Q: A tryptophan sits in a loop at this site, near a cysteine-rich stretch. What protein is it in, and what can be learned from these sequences?

Target: MPTDTQILAAIDAAFGDSPRPEHFTHYRHCCECAEHDELLRHRDRETLQHADVGNAGWDPICFCSPEGIAYYFPALARFALAEPVPELDWYGWQMVFHLDYGGAENPFFQHCAPQQRQAVAGLLAHLLETRTGLLEMDADSALRAHGVWAG

Starting minibinder: GYTVEELFDIASILVDSLSDIKTEEDAVDLYKNIYALQEEIYKNRREEGNFKLAYDAYDLRLEFHDKLEDAGFDGEKIRKEGIELQKKNPELLN

Predicted complex (target, then binder):
């Protein structure tokens, strides 16, 4: 069974070369899209914090292009494997939501190359094996997402 | 209190009531109430067993913003003032 570090290394190998897009959202659509884009443009993989994306009621990742998600995915994976803190939800719940959304029609899934899909499937399997207590309410969604991402 | 489904239903009704709004001040009040309902749904997101309703409430507030712009209001101004009003008067549904 892989460690958290081994899972993160596989994610870094799959996504670490993903190009940084100039804009992360359809920033001209509305002011909230523009705010999300501005926040993401002022971060990188190392400086993005869980609090930047960890509010399901105001979540930049919901508006983020597949290229932007691929760029940030190593950071998002770190948040999903981090210990939950009282002030923030465990990010894994949001990760499962984002990866399960739309099944095979998920734009991020369709964007990913086979190695990237394999790394994401590995993360999902790892969460299912090591975070069972946290996933309790979302285990079915995680299983469904794993089925799609594992192909 | 209210369940998260009941809060969502109330928020949906408020979004639909925009057609009755004539003034910027009333639009700000409406935004404040929708934002307060979204905050309360978010606070209670785990009671219903998944995060979907929190995301649906977020989408509903974004829909309201779009409707404000379509109706000719300054959505950014109303958003800023509505959030500020919520800070000053944190009661759910004033």
């Amino acid at each position: 069974m892989p460690t958290d570090t081994q899972i993160l290394a596989a994610i870094d190998a799959a996504f670490g070369d993903s190009p940084r897009p100039e804009h992360f959202t359809h920033y001209r659509h509305c002011c909230e899209c523009a705010e999300h884009d501005e926040l993401l443009r002022h971060r990188d993989r190392e400086t993005l914090q869980h609090a930047d994306v960890g509010n399901a009621g105001w979540d930049p990742i919901c508006f983020c292009s597949p290229e932007g998600i691929a760029y940030y995915f190593p950071a998002l994976a770190r948040f999903a494997l981090a210990e939950p803190v009282p002030e923030l939800d465990w990010y894994g719940w949001q990760m499962v939501f984002h990866l399960d959304y739309g099944g095979a029609e998920n734009p991020f899934f369709q964007h990913c190359a086979p190695q990237q899909r394999q790394a994401v499937a590995g993360l999902l399997a790892h969460l299912l094996e090591t975070r069972t207590g946290l996933l309790e309410m979302d285990a079915d969604s995680a299983l469904r997402a794993h089925g799609v991402w594992a192909g | 209190g209210y369940t998260v489904e009941e809060l969502f239903d109330i928020a949906s009704i408020l979004v639909d009531s925009l057609s009755d709004i004539k003034t910027e001040e009333d639009a700000v009040d409406l935004y404040k109430n929708i934002y307060a309902l979204q905050e309360e749904i978010y606070k209670n997101r785990r009671e219903e067993g998944n995060f979907k309703l929190a995301y649906d409430a977020y989408d509903l507030r974004l829909e309201f913003h779009d409707k404000l712009e379509d109706a000719g209001f300054d959505g950014e101004k109303i958003r800023k003032e509505g959030i500020e009003l919520q800070k000053k008067n944190p009661e759910l549904l004033n």

A: The target is an SMI1/KNR4 family protein. Every structure and outcome here is predicted, and none rests on measurement. Each design makes swaps in the reference, the best binder so far.

Q: Binder Tyr58, in helix 3, hydrogen-bonds to target Glu32 and His36 and lies against Gly57, Trp58 and Phe63. Binder Glu69 has no steady contact. Rate Tyr58Pro with Glu69Ile: helps, hurts, or neutral?

A: Helps, by prediction, and this becomes the reference. Pro58 rests on target Phe63, Ile69 grazes target His29, and binder Arg61 reaches target Trp58. Removing the ring may let neighbours settle closer, but neither swap can be credited alone.

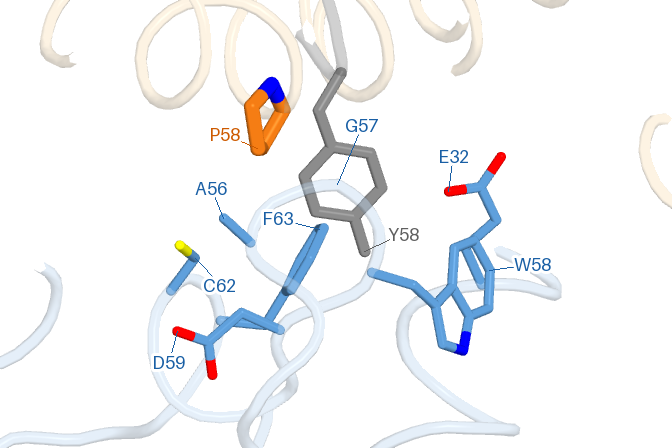
Tyr58Pro near target Glu32, Trp58 and Phe63, with the old side chain gray, the new orange and target residues blue. Dashes in these pictures mark polar contacts in a single prediction; the description keeps to bonds found in a majority of the models.

Q: Binder His65 touches target Cys30 and hydrogen-bonds to Glu32. Is His65Tyr expected to increase affinity?

A: No; a large decrease is expected. No reliable pose emerges, perhaps because the longer tyrosine cannot fit where histidine makes its bond.

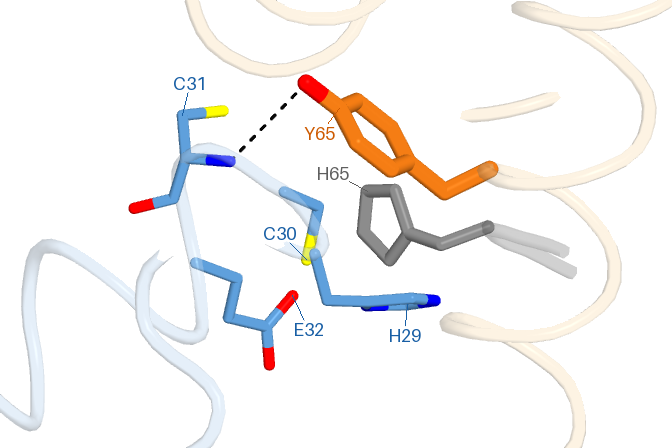
His65Tyr beside target His29, Cys30, Cys31 and Glu32.

Q: Glu48, in a binder loop, has no steady partner on the target. Would Glu48Trp be worth keeping?

A: No, predicted binding declines sharply, and the binder's placement becomes uncertain. The contacts do not explain why.

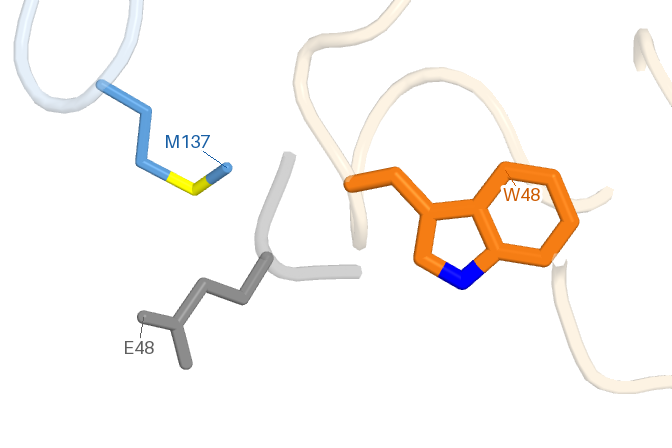
Glu48Trp near target Met137.

Q: Binder Tyr55, in helix 3, meets target Ala56, Cys62 and Phe97 and hydrogen-bonds to Gln94. Is binding gained or reduced with Tyr55Met?

A: Gained, in the model, and the swap joins the reference. Met55 still touches target Ala56, Gln94 and Phe97, while binder Phe51 gains target Ala56 and binder Asp56 gains target Phe97. A flexible hydrophobic chain may fit well enough to outweigh the lost hydrogen bond.

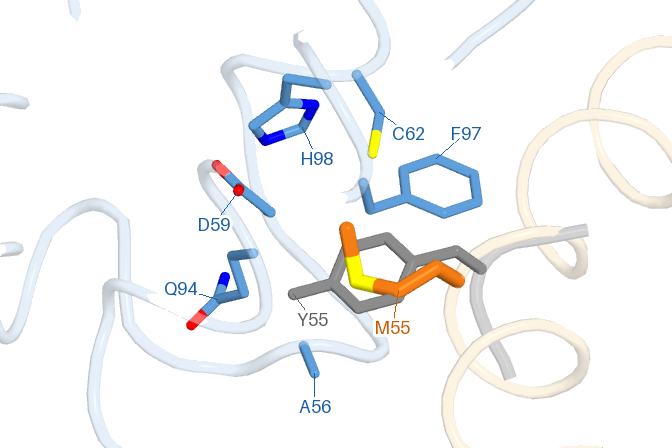
Tyr55Met among target Ala56, Gln94 and Phe97.

Q: Binder Arg46 leans on target Trp93 and forms a salt bridge with Asp138, while Met55 holds the patch just described. Does Arg46Leu with Met55Ala help, hurt, or do neither?

A: It hurts predicted binding badly, leaving no dependable pose. Lost charge pairing, lost hydrophobic bulk or both could be responsible.

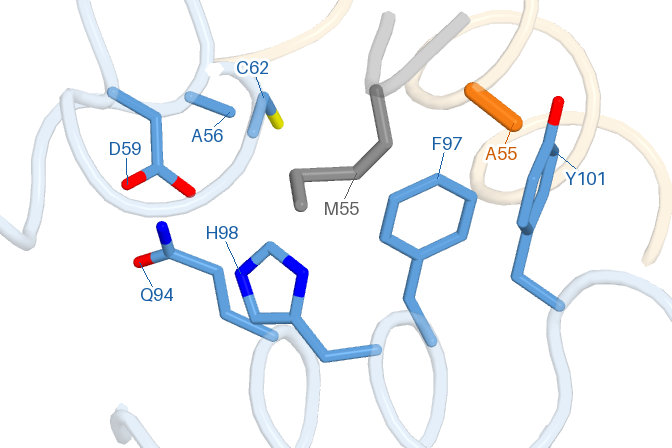
Met55Ala facing target Ala56, Gln94 and Phe97.

Q: Binder Tyr42, in helix 2, lies along target Asn55, Ala56 and Gly57. Should Tyr42Phe raise affinity?

A: No; a steep drop is expected, with no clear docking. Only the hydroxyl is removed, which suggests that a polar tip matters beside this target loop.

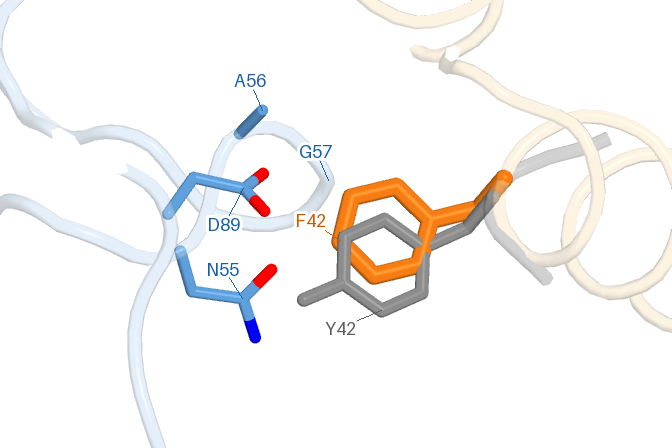
Tyr42Phe beside target Asn55, Ala56 and Gly57.

Q: Binder Gly75, in helix 4, just brushes target Cys31. Is Gly75Ile worth adopting?

A: No, modelled binding falls greatly. Ile75 only grazes target Cys30 and Cys31. Binder Tyr31 loses its hydrogen bond to target Glu32, and binder Tyr42 leaves target Ala56 and Gly57, so the added bulk may shift the binder.

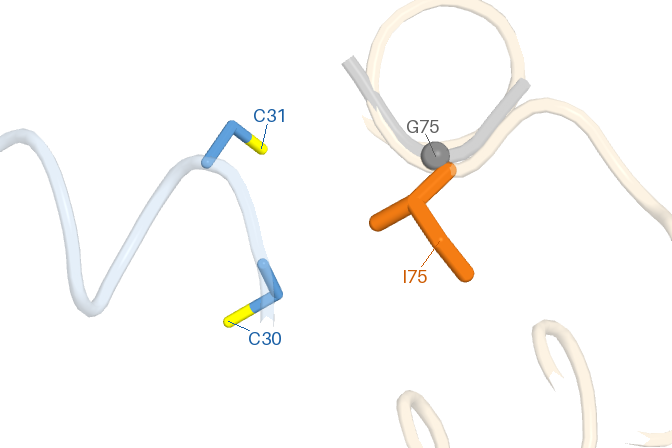
Gly75Ile near target Cys30 and Cys31.

Q: Binder Pro58 rests on target Phe63, and binder Ile69 now sits against target His29. Is binding gained or reduced with Pro58Ile and Ile69Leu?

A: Neither; the prediction is about the same, and the reference stays. Ile58 touches target Cys62 and Phe63, while Leu69 barely reaches target His29. Gains and losses elsewhere may cancel, and proline itself seems dispensable.

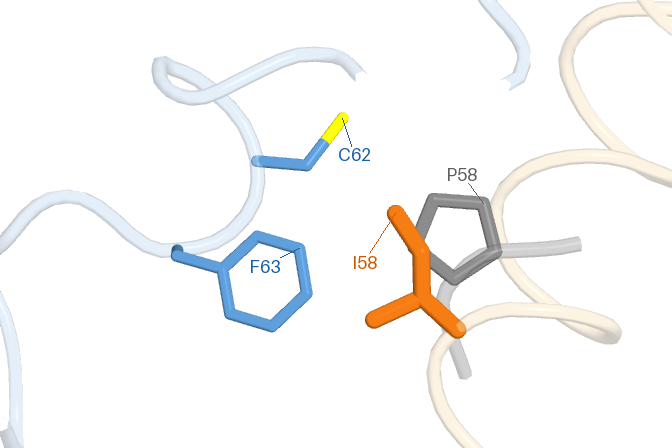
Pro58Ile against target Cys62 and Phe63.

Q: Rate Arg46Asn, which replaces the binder arginine contacting target Trp93 and Asp138: helps, hurts, or neutral?

A: Hurts, heavily, in the prediction. No convincing pose remains. Short, neutral asparagine probably supplies neither the reach nor the charge that arginine offers.

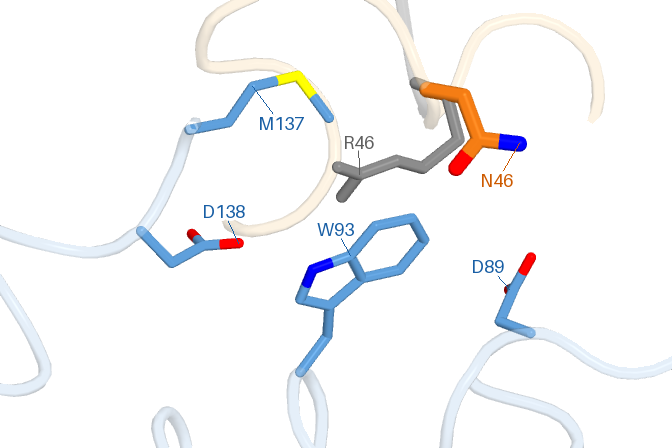
Arg46Asn near target Trp93 and Asp138.

Q: Binder Arg79, in helix 4, makes salt bridges with target Glu32 and Glu35 and touches Cys31 and Trp58. Is Arg79Ala expected to strengthen binding?

A: No; much weaker binding is expected. The pose is unreliable, plausibly because alanine takes a positive partner away from this acidic patch.

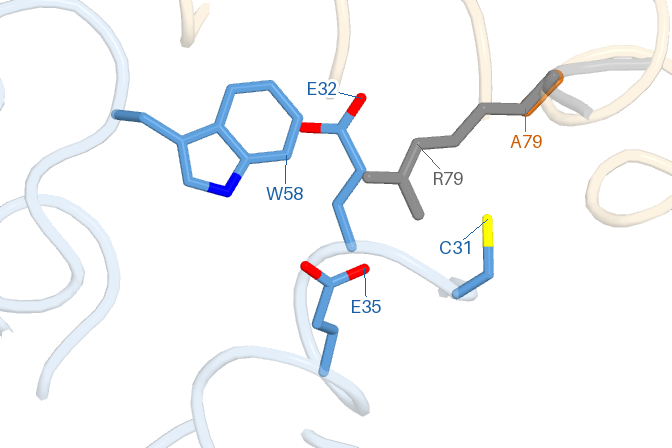
Arg79Ala laid onto the earlier design's pose, near target Glu32, Glu35 and Trp58.

Q: Binder Glu76 sits against target Cys31. Would Glu76Val be worth keeping?

A: No, computed binding drops steeply, with no settled pose. Branched valine may suit the helix poorly, though that contact alone hardly explains the loss.

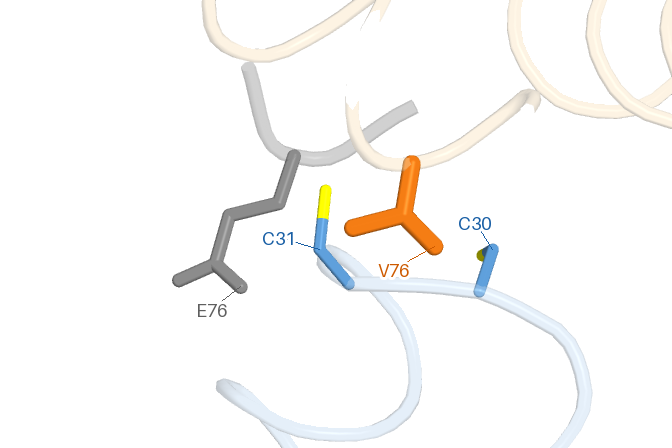
Glu76Val beside target Cys30 and Cys31.

Q: Binder Leu62 presses on target Phe63. Does Leu62Asn gain or lose binding?

A: It loses a great deal, by prediction. Asn62 touches target His29 and Phe63, but binder Tyr31 and His65 lose their hydrogen bonds to target Glu32. A polar amide probably suits the aromatic surface less well than leucine.

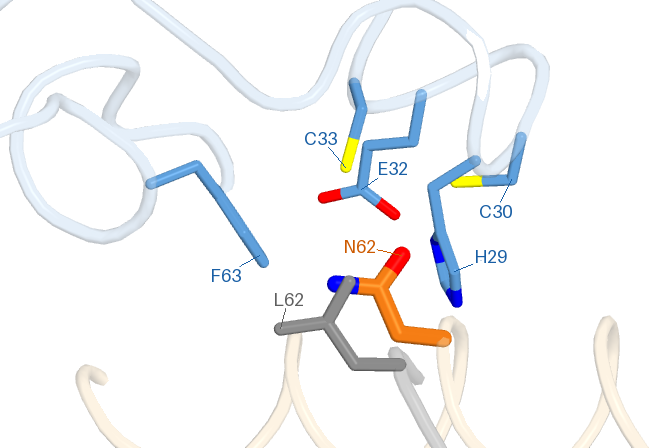
Leu62Asn among target His29, Glu32 and Phe63.

Q: Binder Arg61 pairs with target Glu32, lies on Trp58 and hydrogen-bonds to the Gly57 backbone. How does Arg61Pro rate?

A: It is predicted to hurt severely, and the binder cannot be placed reliably. Proline cannot make those polar bonds and probably distorts helix 3.

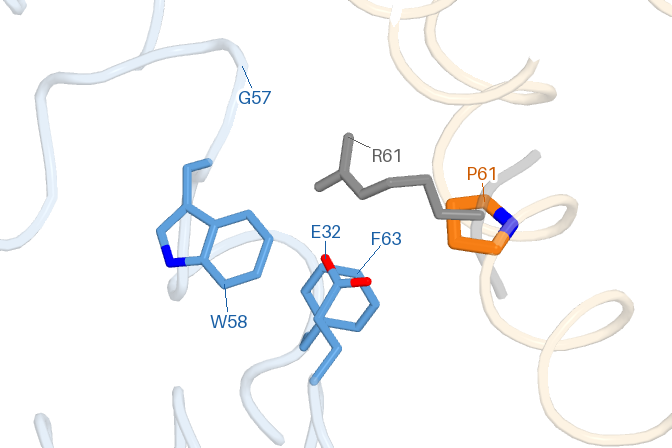
Arg61Pro near target Glu32, Gly57 and Trp58.

Q: Binder Ala54 lightly touches target Ala56 and Gly57. Is higher affinity expected from Ala54Pro?

A: No; far lower affinity is expected, without a trustworthy pose. Proline may disrupt helix 3 here, even though that helix accepts it at position 58.

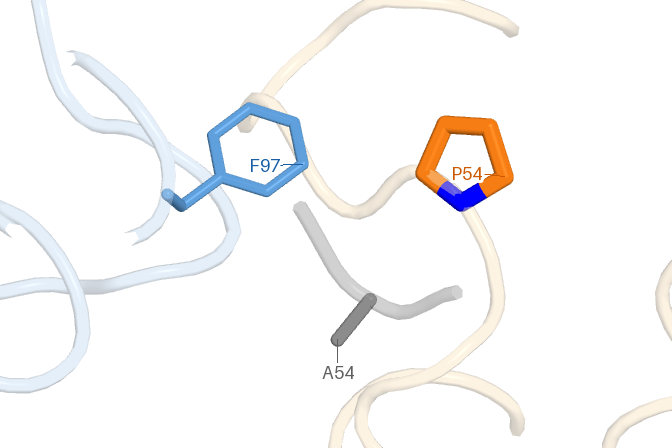
Ala54Pro laid onto the earlier design's pose, with target Phe97.

Q: Binder Ile78, in helix 4, makes no steady target contact. Would Ile78Val be worth keeping?

A: Yes, predicted binding improves greatly, and this becomes the reference. Val78 has no steady contact either. Binder Tyr35 and Tyr42 gain target Trp58 and binder Phe51 gains target Asp89, while some contacts with target Glu32 and Gly57 disappear. The smaller side chain may let the helices repack, but no direct contact explains the gain.

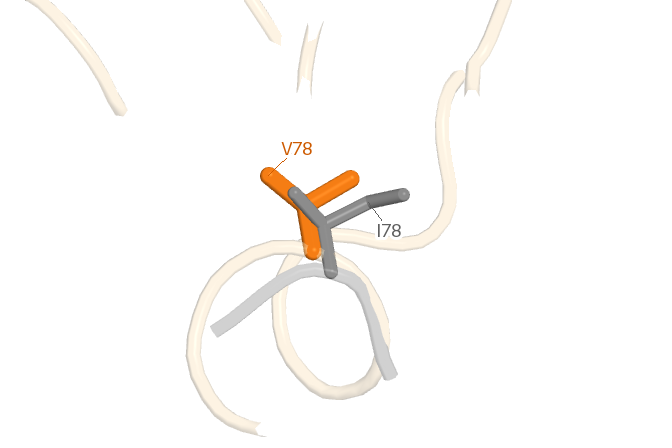
Ile78Val, with no target residue close enough to be drawn.

Q: Binder Glu48 now rests on target Met137. Is binding gained or reduced with Glu48Phe?

A: Much reduced, in the model. Phe48 keeps that contact, but binder Tyr35 and Tyr42 leave target Trp58. As with tryptophan here, replacing a charge with a large ring may disturb the loop.

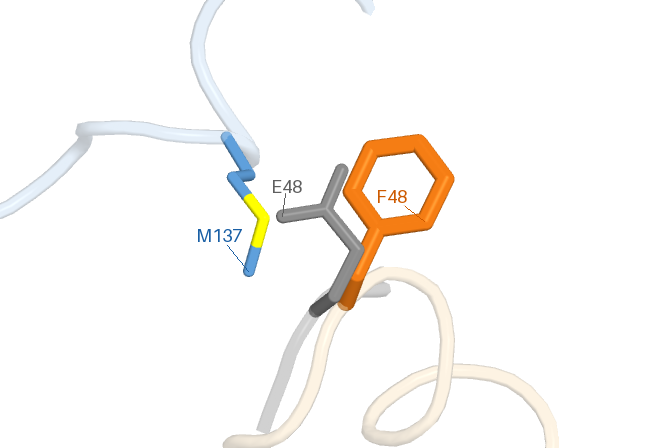
Glu48Phe beside target Met137.

Q: Which design comes out best overall?

A: The one carrying Tyr55Met, Tyr58Pro, Glu69Ile and Ile78Val. It is predicted to bind far better than the start, with a confidently modelled interface.

Its sequence: GYTVEELFDIASILVDSLSDIKTEEDAVDLYKNIYALQEEIYKNRREEGNFKLAMDAPDLRLEFHDKLIDAGFDGEKVRKEGIELQKKNPELLN

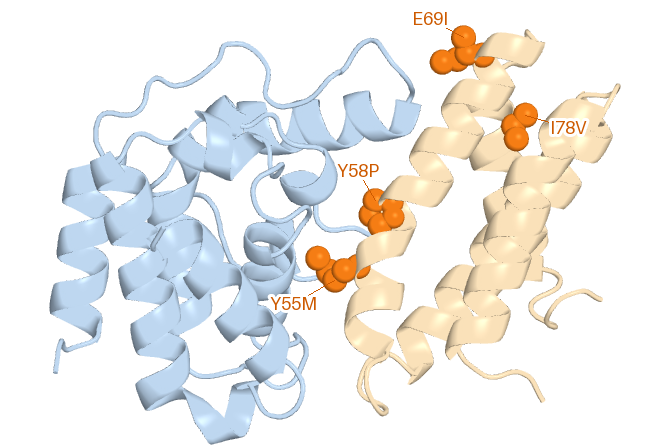
The final complex, with the target pale blue, the binder pale orange and side chains that differ from the start as orange spheres.

Q: What does this target want from a binder?

A: The predictions favor hydrophobic side chains along helix 3: Phe51 and Met55 against the target's Ala56, Trp93, Gln94 and Phe97 patch, and Leu62 with a modest nonpolar residue at 58 against target Phe63. Binder Tyr35 and Tyr42 cover target Trp58, the loop tryptophan, and Tyr42 also hydrogen-bonds to target Asn55. The target's acids call for arginines, with binder Arg61 meeting Glu32, Arg79 meeting Glu35 and Arg45 meeting Asp89.

On the binder, the predictions also favor valine at 78 and keeping His65, Glu76 and Arg46, although Arg46 is not among the final contacts. They disfavor large aromatics at 48, bulk at 75, a polar amide at 62, loss of the hydroxyl at 42, and proline at 54 or 61.